The target is the gamma-butyrobetaine hydroxylase-like N-terminal domain-containing protein from Myxococcota.

Target sequence: MAQDPRTTPTQVKAPHGARVMEIHWADGHRGVLPHEILRGYCPCAHCQGHGGTINFVPGGNEDIREIEQVGNYALQFTWGDRHDSGIYTFRYLRSLCQCDECKPQFQPPRSK

Starting minibinder, the first template: HMTPLRLLRLLNRLDPSGKFSVELLEAYILFGPSYTYIEATYEITDKKTGETVELEFEFIIDKNGNVSYNEEAIRILAEYLRAIGVPF

A model of the two together, with the target as the first chain:
């Protein structure tokens, strides 16, 4: 089955000082993911609960200590407070984009 | 067998010990058709002396999930941890 180019990543750039992760997609979109958005929308059960609703959860540490690839479908972050239980699928990461084009239309994701 | 992931996890645990701080300075991932290339640069600071070292880890993950590493970064990290008495 062909991969959706909107959710197929080509590059990730995460310069620590900018506190923004860039992710480029195969459809040519250059995604912008602030650390606060990534942390606040951590998809793990501890952060979001089990009810399926996705909410922004403030107060977590926003420093990225490690980025790992999970299979060919997701990223996992280790945060400065050592929180590391969130598995961010590329589809989920695309839904969090805060670039100038995406930010005006942003709504919390409906599902992980 | 000591892998880059095990060394990085050990580094991440050193912060609770109070001996070191570990900061991710930069990460880069390139998703190629046959492999994924990952580069991560860390700054490790000995809190007692203030001395720092930068380590760049490079990982290549092939289409079968096999991971290869840059051996030099692993060797430098292992020597550093041994010099400060961290068992591994």
């Amino acid at each position: 089955m062909a991969q959706d180019p909107r959710t197929t990543p080509t590059q990730v750039k995460a310069p620590h000082g900018a506190r923004v992760m860039e992710i480029h997609w195969a459809d040519g979109h250059r995604g912008v993911l602030p650390h606060e958005i990534l942390r606040g929308y951590c998809p793990c059960a501890h952060c979001q609960g089990h009810g399926g609703t996705i909410n922004f959860v403030p107060g977590g540490n926003e420093d990225i200590r490690e980025i790992e690839q999970v299979g060919n479908y997701a990223l996992q972050f280790t945060w400065g407070d050592r929180h590391d239980s969130g598995i961010y699928t590329f589809r989920y990461l695309r839904s969090l984009c805060q670039c100038d084009e995406c930010k005006p239309q942003f709504q919390p994701p409906r599902s992980k | 067998h000591m892998t880059p992931l095990r060394l990085l996890r050990l580094l991440n645990r050193l912060d609770p010990s109070g001996k070191f701080s570990v900061e991710l300075l930069e990460a880069y991932i390139l998703f190629g058709p046959s492999y994924t290339y990952i580069e991560a640069t860390y700054e490790i600071t000995d809190k007692k002396t203030g001395e720092t070292v930068e380590l760049e880890f490079e990982f290549i993950i092939d289409k079968n999930g096999n991971v290869s590493y840059n051996e030099e970064a692993i060797r430098i990290l292992a020597e550093y941890l041994r010099a400060i008495g961290v068992p591994f």

Every structure here is computed, and each statement about binding is drawn from those models, not from measurement.

How does the binder fare with Leu11→Tyr + Ile29→Tyr + Phe31→Glu? Leu11, in helix 1, has no lasting target contact. In strand 1, Ile29 pairs backbones with target Val12 and rests against it, while Phe31 pairs with target Thr10 and nestles among Pro9, Thr10, Gln11, Val12 and Phe90.

Prediction: The mutant scores far below the template and cannot be placed reliably on the target. Putting a charge into a largely nonpolar patch is a plausible cause, but the three mutations cannot be judged separately.

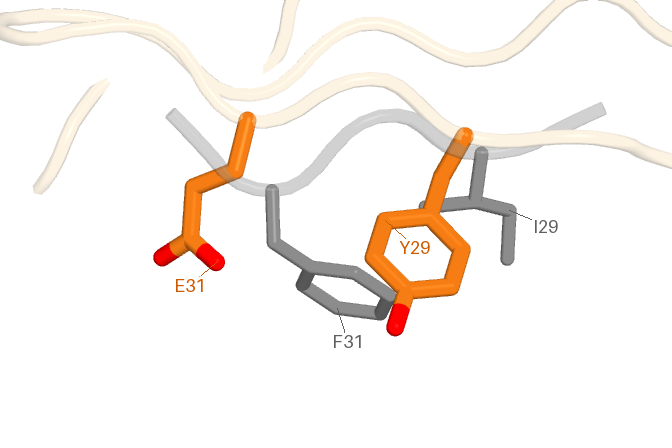
Ile29→Tyr + Phe31→Glu, with the old binder overlaid on the new pose, old side chains gray and new ones orange; target residues, otherwise blue, are too distant to draw. These views use one predicted model apiece and draw its polar contacts as dashes; the discussion ignores those that don't recur across predictions.

What happens with Phe31→Asp alone, which replaces the binder's ring lying against target residues Pro9 to Val12 and Phe90?

Prediction: Predicted binding is far weaker, and no dependable bound arrangement emerges. Aspartate is short and charged, so it probably cannot cover the surface that the ring shields from water.

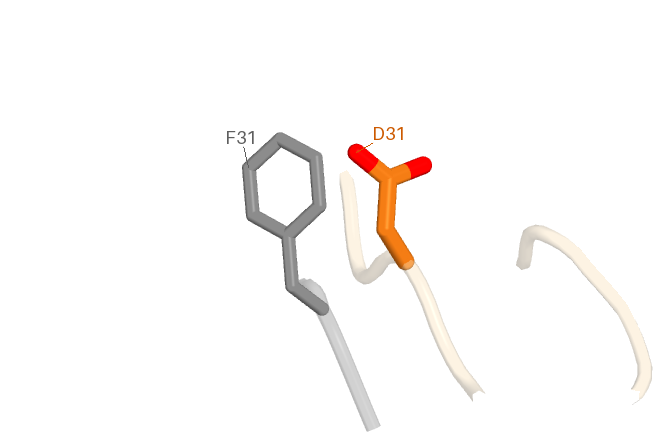
Phe31→Asp, with the old binder overlaid on the new pose and no target residue near enough to draw.

In the binder's strand 3, Ile61 only grazes target Gln69. What does Ile61→Val do?

Prediction: It is predicted to be harmless, though no improvement, and the template stays. Valine has no steady target partner, while binder Leu5 and Arg9 pick up contacts with target Glu66. The missing methyl group seems to contribute little.

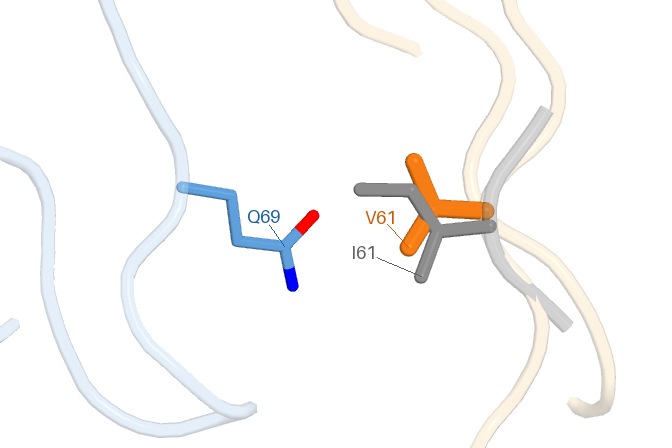
Ile61→Val, shown with target Gln69.

How does Val22→Ile affect the design, given that this strand 1 residue just brushes target Arg65?

Prediction: Predicted affinity is essentially unchanged, so valine stays. Isoleucine touches Arg65 just as lightly, and binder Leu25 settles against target His16. The position appears too peripheral for a little extra bulk to matter.

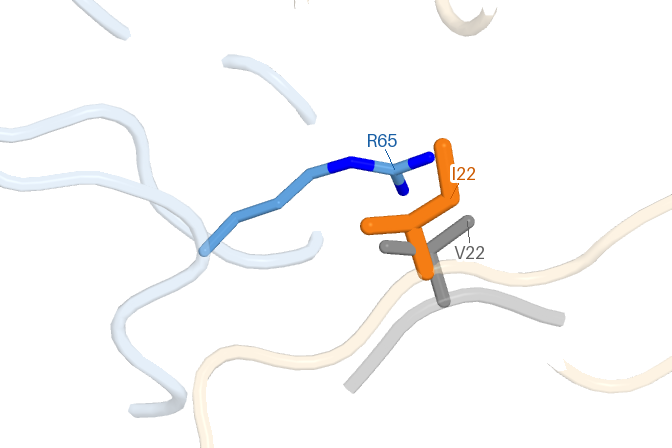
Val22→Ile, shown with target Arg65.

What follows from Phe31→Leu, where the binder's ring covers the target patch formed by Pro9 to Val12 and Phe90?

Prediction: Predicted affinity decreases sharply, and the binder's placement becomes uncertain. Since leucine is also hydrophobic, greasiness alone seems insufficient. The patch probably favors the size and flat face of an aromatic ring.

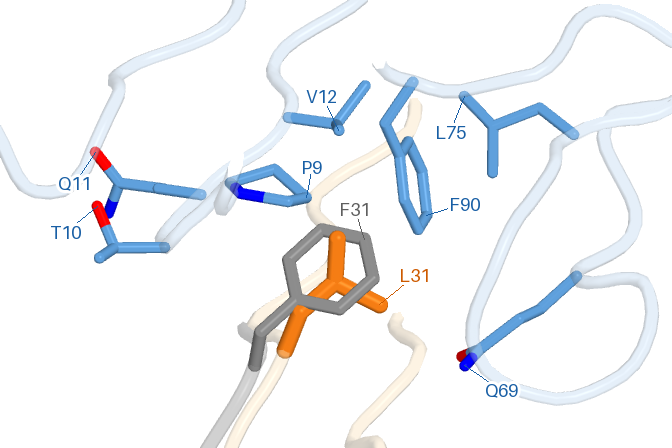
Phe31→Leu, shown with target Pro9 to Val12, Gln69, Leu75 and Phe90.

What is the effect of Leu5→His + Ile29→Tyr + Tyr42→Gln? Leu5 in helix 1 lightly touches target Glu66 and Glu68, Ile29 pairs with and leans on target Val12, and Tyr42 in strand 2 skims target Arg65 and Glu66.

Prediction: The combination is predicted to be very harmful, leaving no trustworthy pose. It shares Ile29→Tyr with the first mutant, so tyrosine may crowd the strand pairing, but neither mutant isolates that mutation.

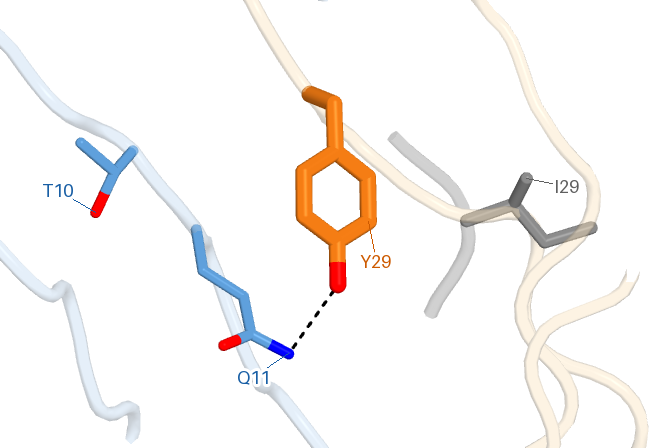
Ile29→Tyr, with the old binder overlaid on the new pose and target Thr10 and Gln11 drawn.

Binder Leu24, in strand 1, lies against target Ile64 and Arg65. How does Leu24→Thr compare?

Prediction: Predicted binding is weaker, and the pose is too uncertain to assign new contacts. Threonine is shorter and more polar, so it likely gives up nonpolar contact with Ile64 and the hydrocarbon stem of Arg65. The starting design remains the template.

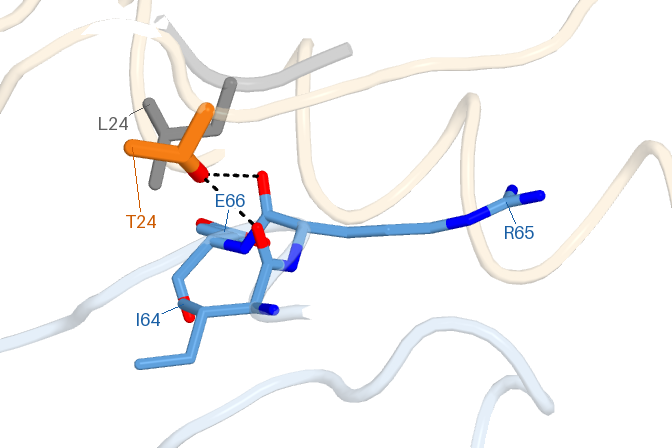
Leu24→Thr, shown with target Ile64, Arg65 and Glu66.

Binder Pro16, in helix 1, rests against target Arg82. What does Pro16→Glu bring?

Prediction: Predicted binding is far stronger, and this mutant becomes the template. Glu16 forms a salt bridge with Arg82. Binder Leu8, Asn12 and Leu25 gain packing against target Glu66, Arg82 and His16, respectively, while binder Arg9 loses its salt bridge to target Glu68. The new charge pair may help, but so may simply removing proline, which restricts the backbone and cannot donate a helical hydrogen bond.

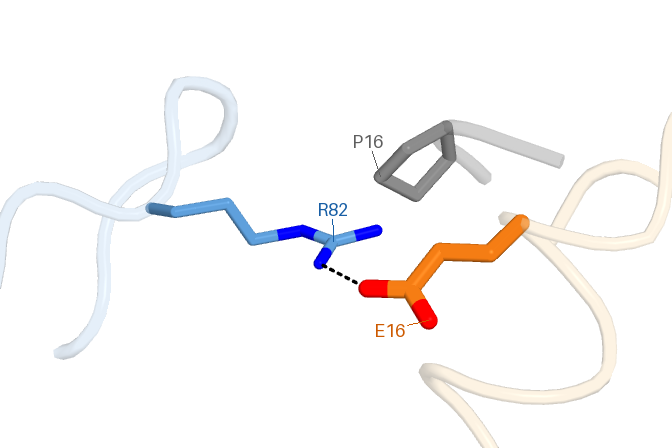
Pro16→Glu, shown with target Arg82.

How does the new template respond to Leu30→Tyr, at a strand 1 position that sits against target Gln11?

Prediction: The mutant scores about level with the template and is not kept. Tyrosine makes only glancing contact with target Thr10 and Gln11. Neighboring side chains in a strand point opposite ways, so this ring probably faces away from the patch that binder Phe31 occupies.

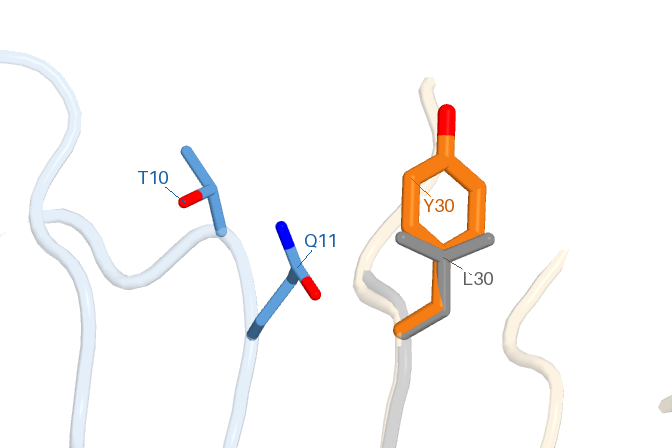
Leu30→Tyr, shown with target Thr10 and Gln11.

In helix 1, binder Asn12 now hydrogen-bonds to target Arg65 and leans on Arg82. What comes of Asn12→Arg?

Prediction: Predicted affinity increases, and Arg12 joins Glu16 in the template. The arginine forms a salt bridge with target Glu66, and binder Leu8 gains contact with target Glu68. Binder Tyr42 loses the hydrogen bonds it makes in the previous template to target Glu66 and the Arg65 backbone. A long, positive side chain plausibly suits this acidic stretch, at least in this version of the helix.

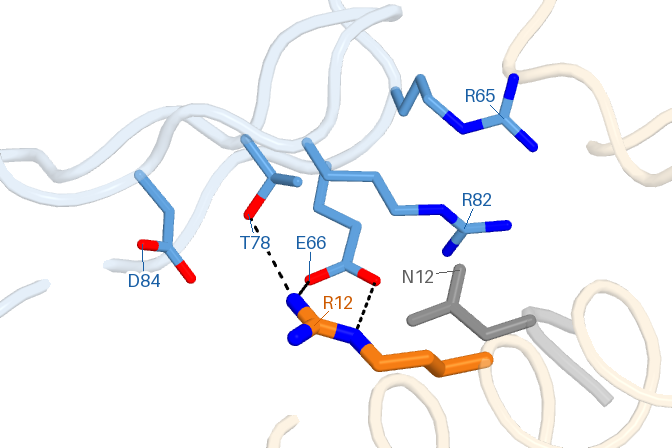
Asn12→Arg, shown with target Arg65, Glu66, Thr78, Arg82 and Asp84.

What happens when Glu26→Asp shortens the strand 1 side chain that lies over target Pro15?

Prediction: Predicted binding is much the same, and the template keeps glutamate. Aspartate lightly touches target Ala14, Pro15 and His16. The charge is preserved, and the extra reach of glutamate appears unimportant.

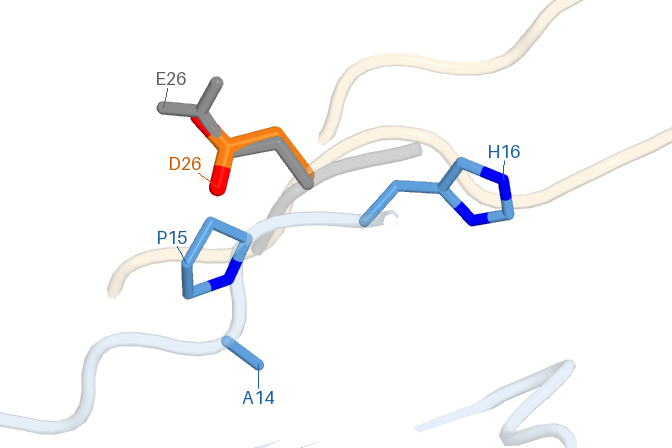
Glu26→Asp, shown with target Ala14, Pro15 and His16.

Binder Tyr42 in strand 2 now only skims target Arg65 and Glu66. How does Tyr42→Glu fare?

Prediction: It scores far below the template. Glu42 keeps a faint contact with Arg65, and binder Leu8 loses its contact with target Glu68. These small shifts do not explain so large a drop. The ring may support the binder's own fold, or a negative charge may be unwelcome near target Glu66.

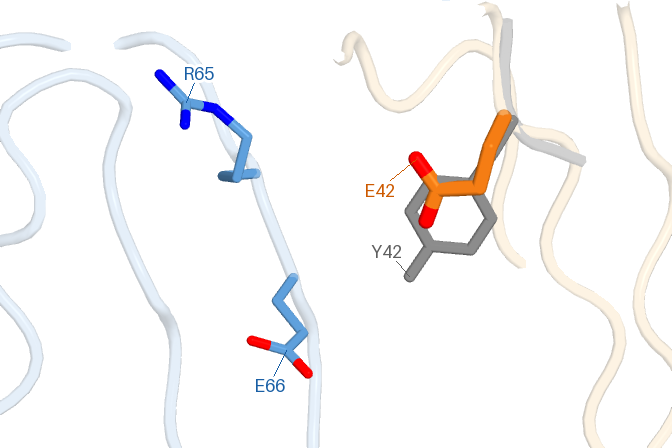
Tyr42→Glu, shown with target Arg65 and Glu66.

What do Leu5→Arg + Glu26→Asp + Ala40→Phe do together? Leu5 in helix 1 grazes target Glu68, Glu26 lies over target Pro15, and Ala40 in strand 2 has no steady target partner.

Prediction: The set is predicted to be helpful, and all three mutations enter the template. Arg5 forms a salt bridge with Glu68, Asp26 stays against Pro15, and Phe40 just reaches target Ile67. Binder Tyr42 regains its hydrogen bond to the target's Arg65 backbone, while binder Phe31 loses a contact with target Gln69. The salt bridge is an appealing explanation, since Glu26→Asp alone is neutral, but no mutant isolates Arg5.

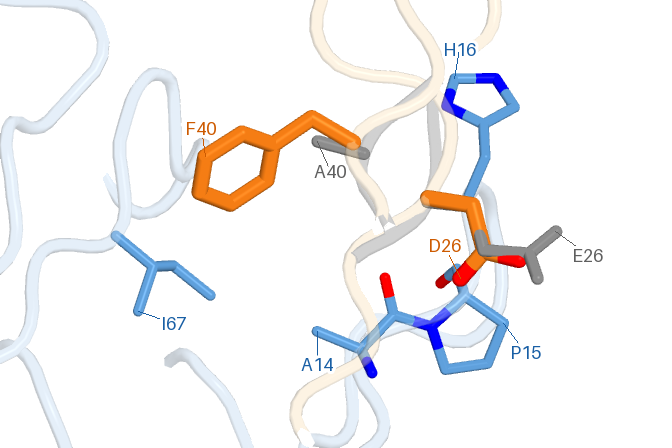
Glu26→Asp + Ala40→Phe, shown with target Ala14, Pro15, His16 and Ile67.

Where does Glu16→Ala + Glu23→Arg + Glu71→Asn leave the design? In this template Glu16 rests against target Arg82, Glu23 in strand 1 brushes target His16, and Glu71 in helix 2 has no lasting target contact.

Prediction: Predicted affinity holds about steady, and the template is retained. None of the new residues contacts the target consistently, though binder Arg12 adds packing against target Glu66. Unless the mutations offset one another, the charge at binder position 16 is dispensable here, which suggests that the earlier gain owes something to losing proline.

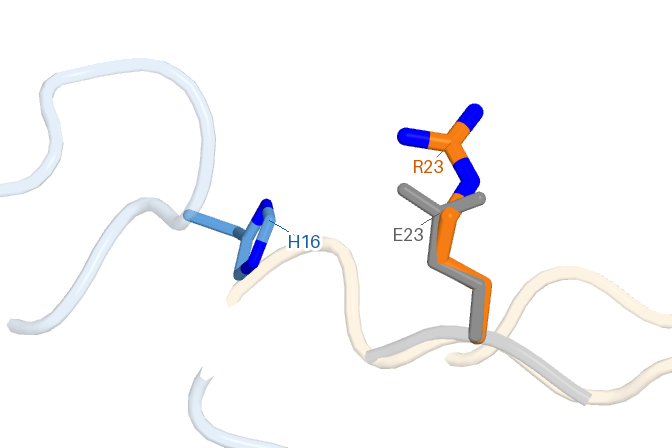
Glu23→Arg, shown with target His16.

Binder Arg12 forms a salt bridge with target Glu66 and a hydrogen bond to Thr78, and lies near the target's positive Arg82. What does the reversal Arg12→Asn do?

Prediction: The mutant scores on a par with the template, which keeps arginine. Asn12 again hydrogen-bonds to target Arg65 and leans on Arg82. Binder Leu8, Val22 and Ile29 gain contacts with target Thr78, Arg65 and Ile67, respectively, while binder Phe31 parts from target Phe90. Arginine's advantage seems to depend on context, perhaps fading once binder Arg5 also engages the acidic stretch.

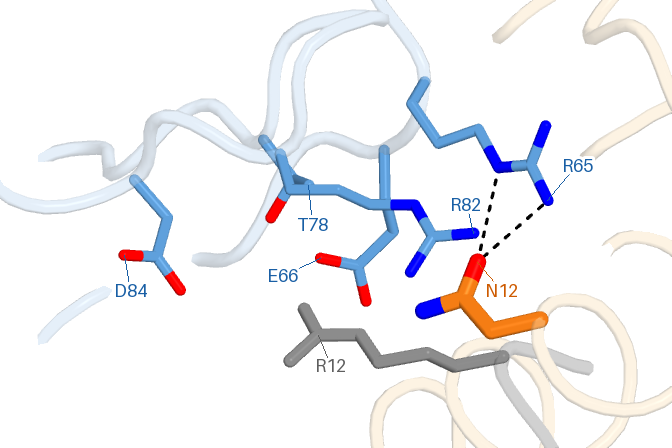
Arg12→Asn, shown with target Arg65, Glu66, Thr78, Arg82 and Asp84.

What results from Val22→Met, which lengthens the strand 1 residue that grazes target Arg65?

Prediction: Predicted binding is neither clearly stronger nor weaker, and valine stays. Like isoleucine, methionine makes only slight contact with Arg65, supporting the idea that extra nonpolar bulk has little to grip here.

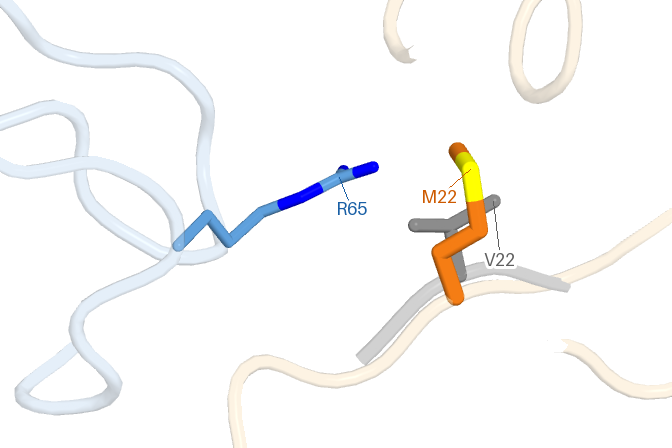
Val22→Met, shown with target Arg65.

Binder Phe40 in strand 2 just reaches target Ile67. How does Phe40→Leu compare?

Prediction: The mutation is predicted to be harmless but is not adopted. Leucine has no steady target contact, so the ring's light touch on Ile67 probably adds little.

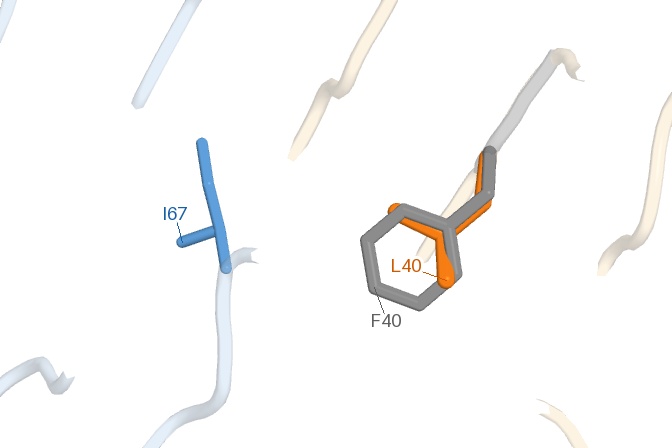
Phe40→Leu, shown with target Ile67.

What is the effect of Phe31→Ala, where the binder pairs backbones with target Thr10 and covers Pro9 to Val12 and Phe90?

Prediction: Predicted affinity decreases greatly, and the template stands. Alanine keeps the backbone hydrogen bond and packing with Thr10 but loses the rest of the patch, while binder Glu23 gains a hydrogen bond to target His16. Because the backbone pairing survives, the missing ring is the likely cause, in line with the aspartate and leucine mutants.

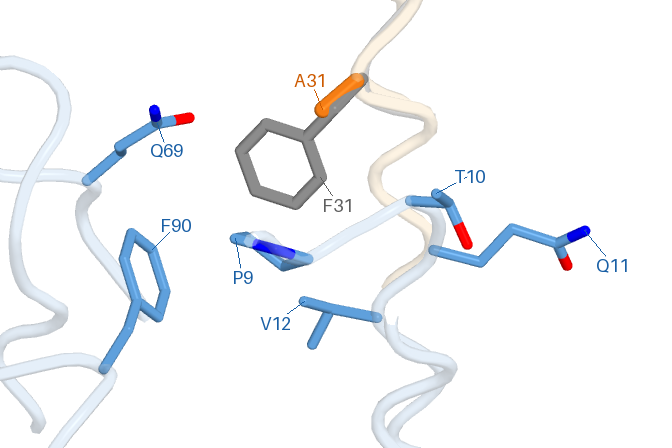
Phe31→Ala, shown with target Pro9 to Val12, Gln69 and Phe90.

The best design overall carries Leu5→Arg + Asn12→Arg + Pro16→Glu + Glu26→Asp + Ala40→Phe. Its predicted binding is far stronger than that of the starting design, and its interface is modelled with confidence.

Final sequence: HMTPRRLLRLLRRLDESGKFSVELLDAYILFGPSYTYIEFTYEITDKKTGETVELEFEFIIDKNGNVSYNEEAIRILAEYLRAIGVPF

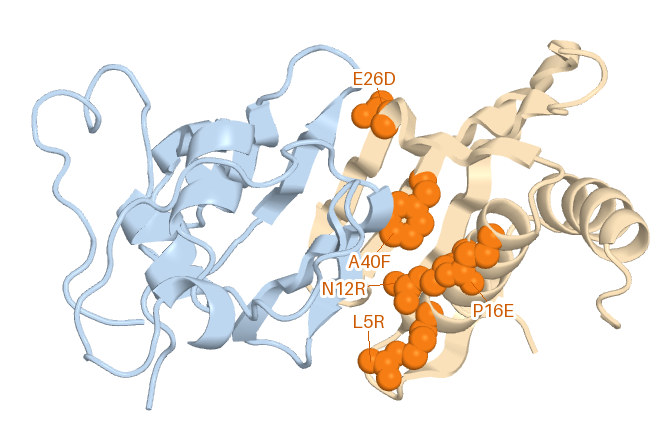
The whole final complex, with the target pale blue, the binder pale orange and side chains that differ from the start as orange spheres.

The predictions favor a binder strand that pairs with the target's backbone, matching binder Leu25, Ala27, Ile29 and Phe31 to target His16, Ala14, Val12 and Thr10. The clearest side-chain preference is phenylalanine at binder position 31, against target Pro9 to Val12 and Phe90. Nonpolar leucine is favored at position 24, against target Ile64 and Arg65, as is tyrosine at position 42 despite its modest contacts.

Along helix 1, the predictions favor complementary charges: binder Arg5 and Arg12 face target Glu68 and Glu66, and binder Asp15 faces target Arg65 and Arg82. Asparagine serves about as well at position 12 in the final design. Position 16 does better with glutamate than proline, and alanine appears tolerated. Binder positions 22, 26, 30, 40 and 61 accept the similar side chains tried there.

The models argue against a small, aliphatic or acidic residue at binder position 31, a short polar one at 24, an acid at 42 and proline at 16. Tyrosine at 29 is also suspect, though it appears only alongside other mutations.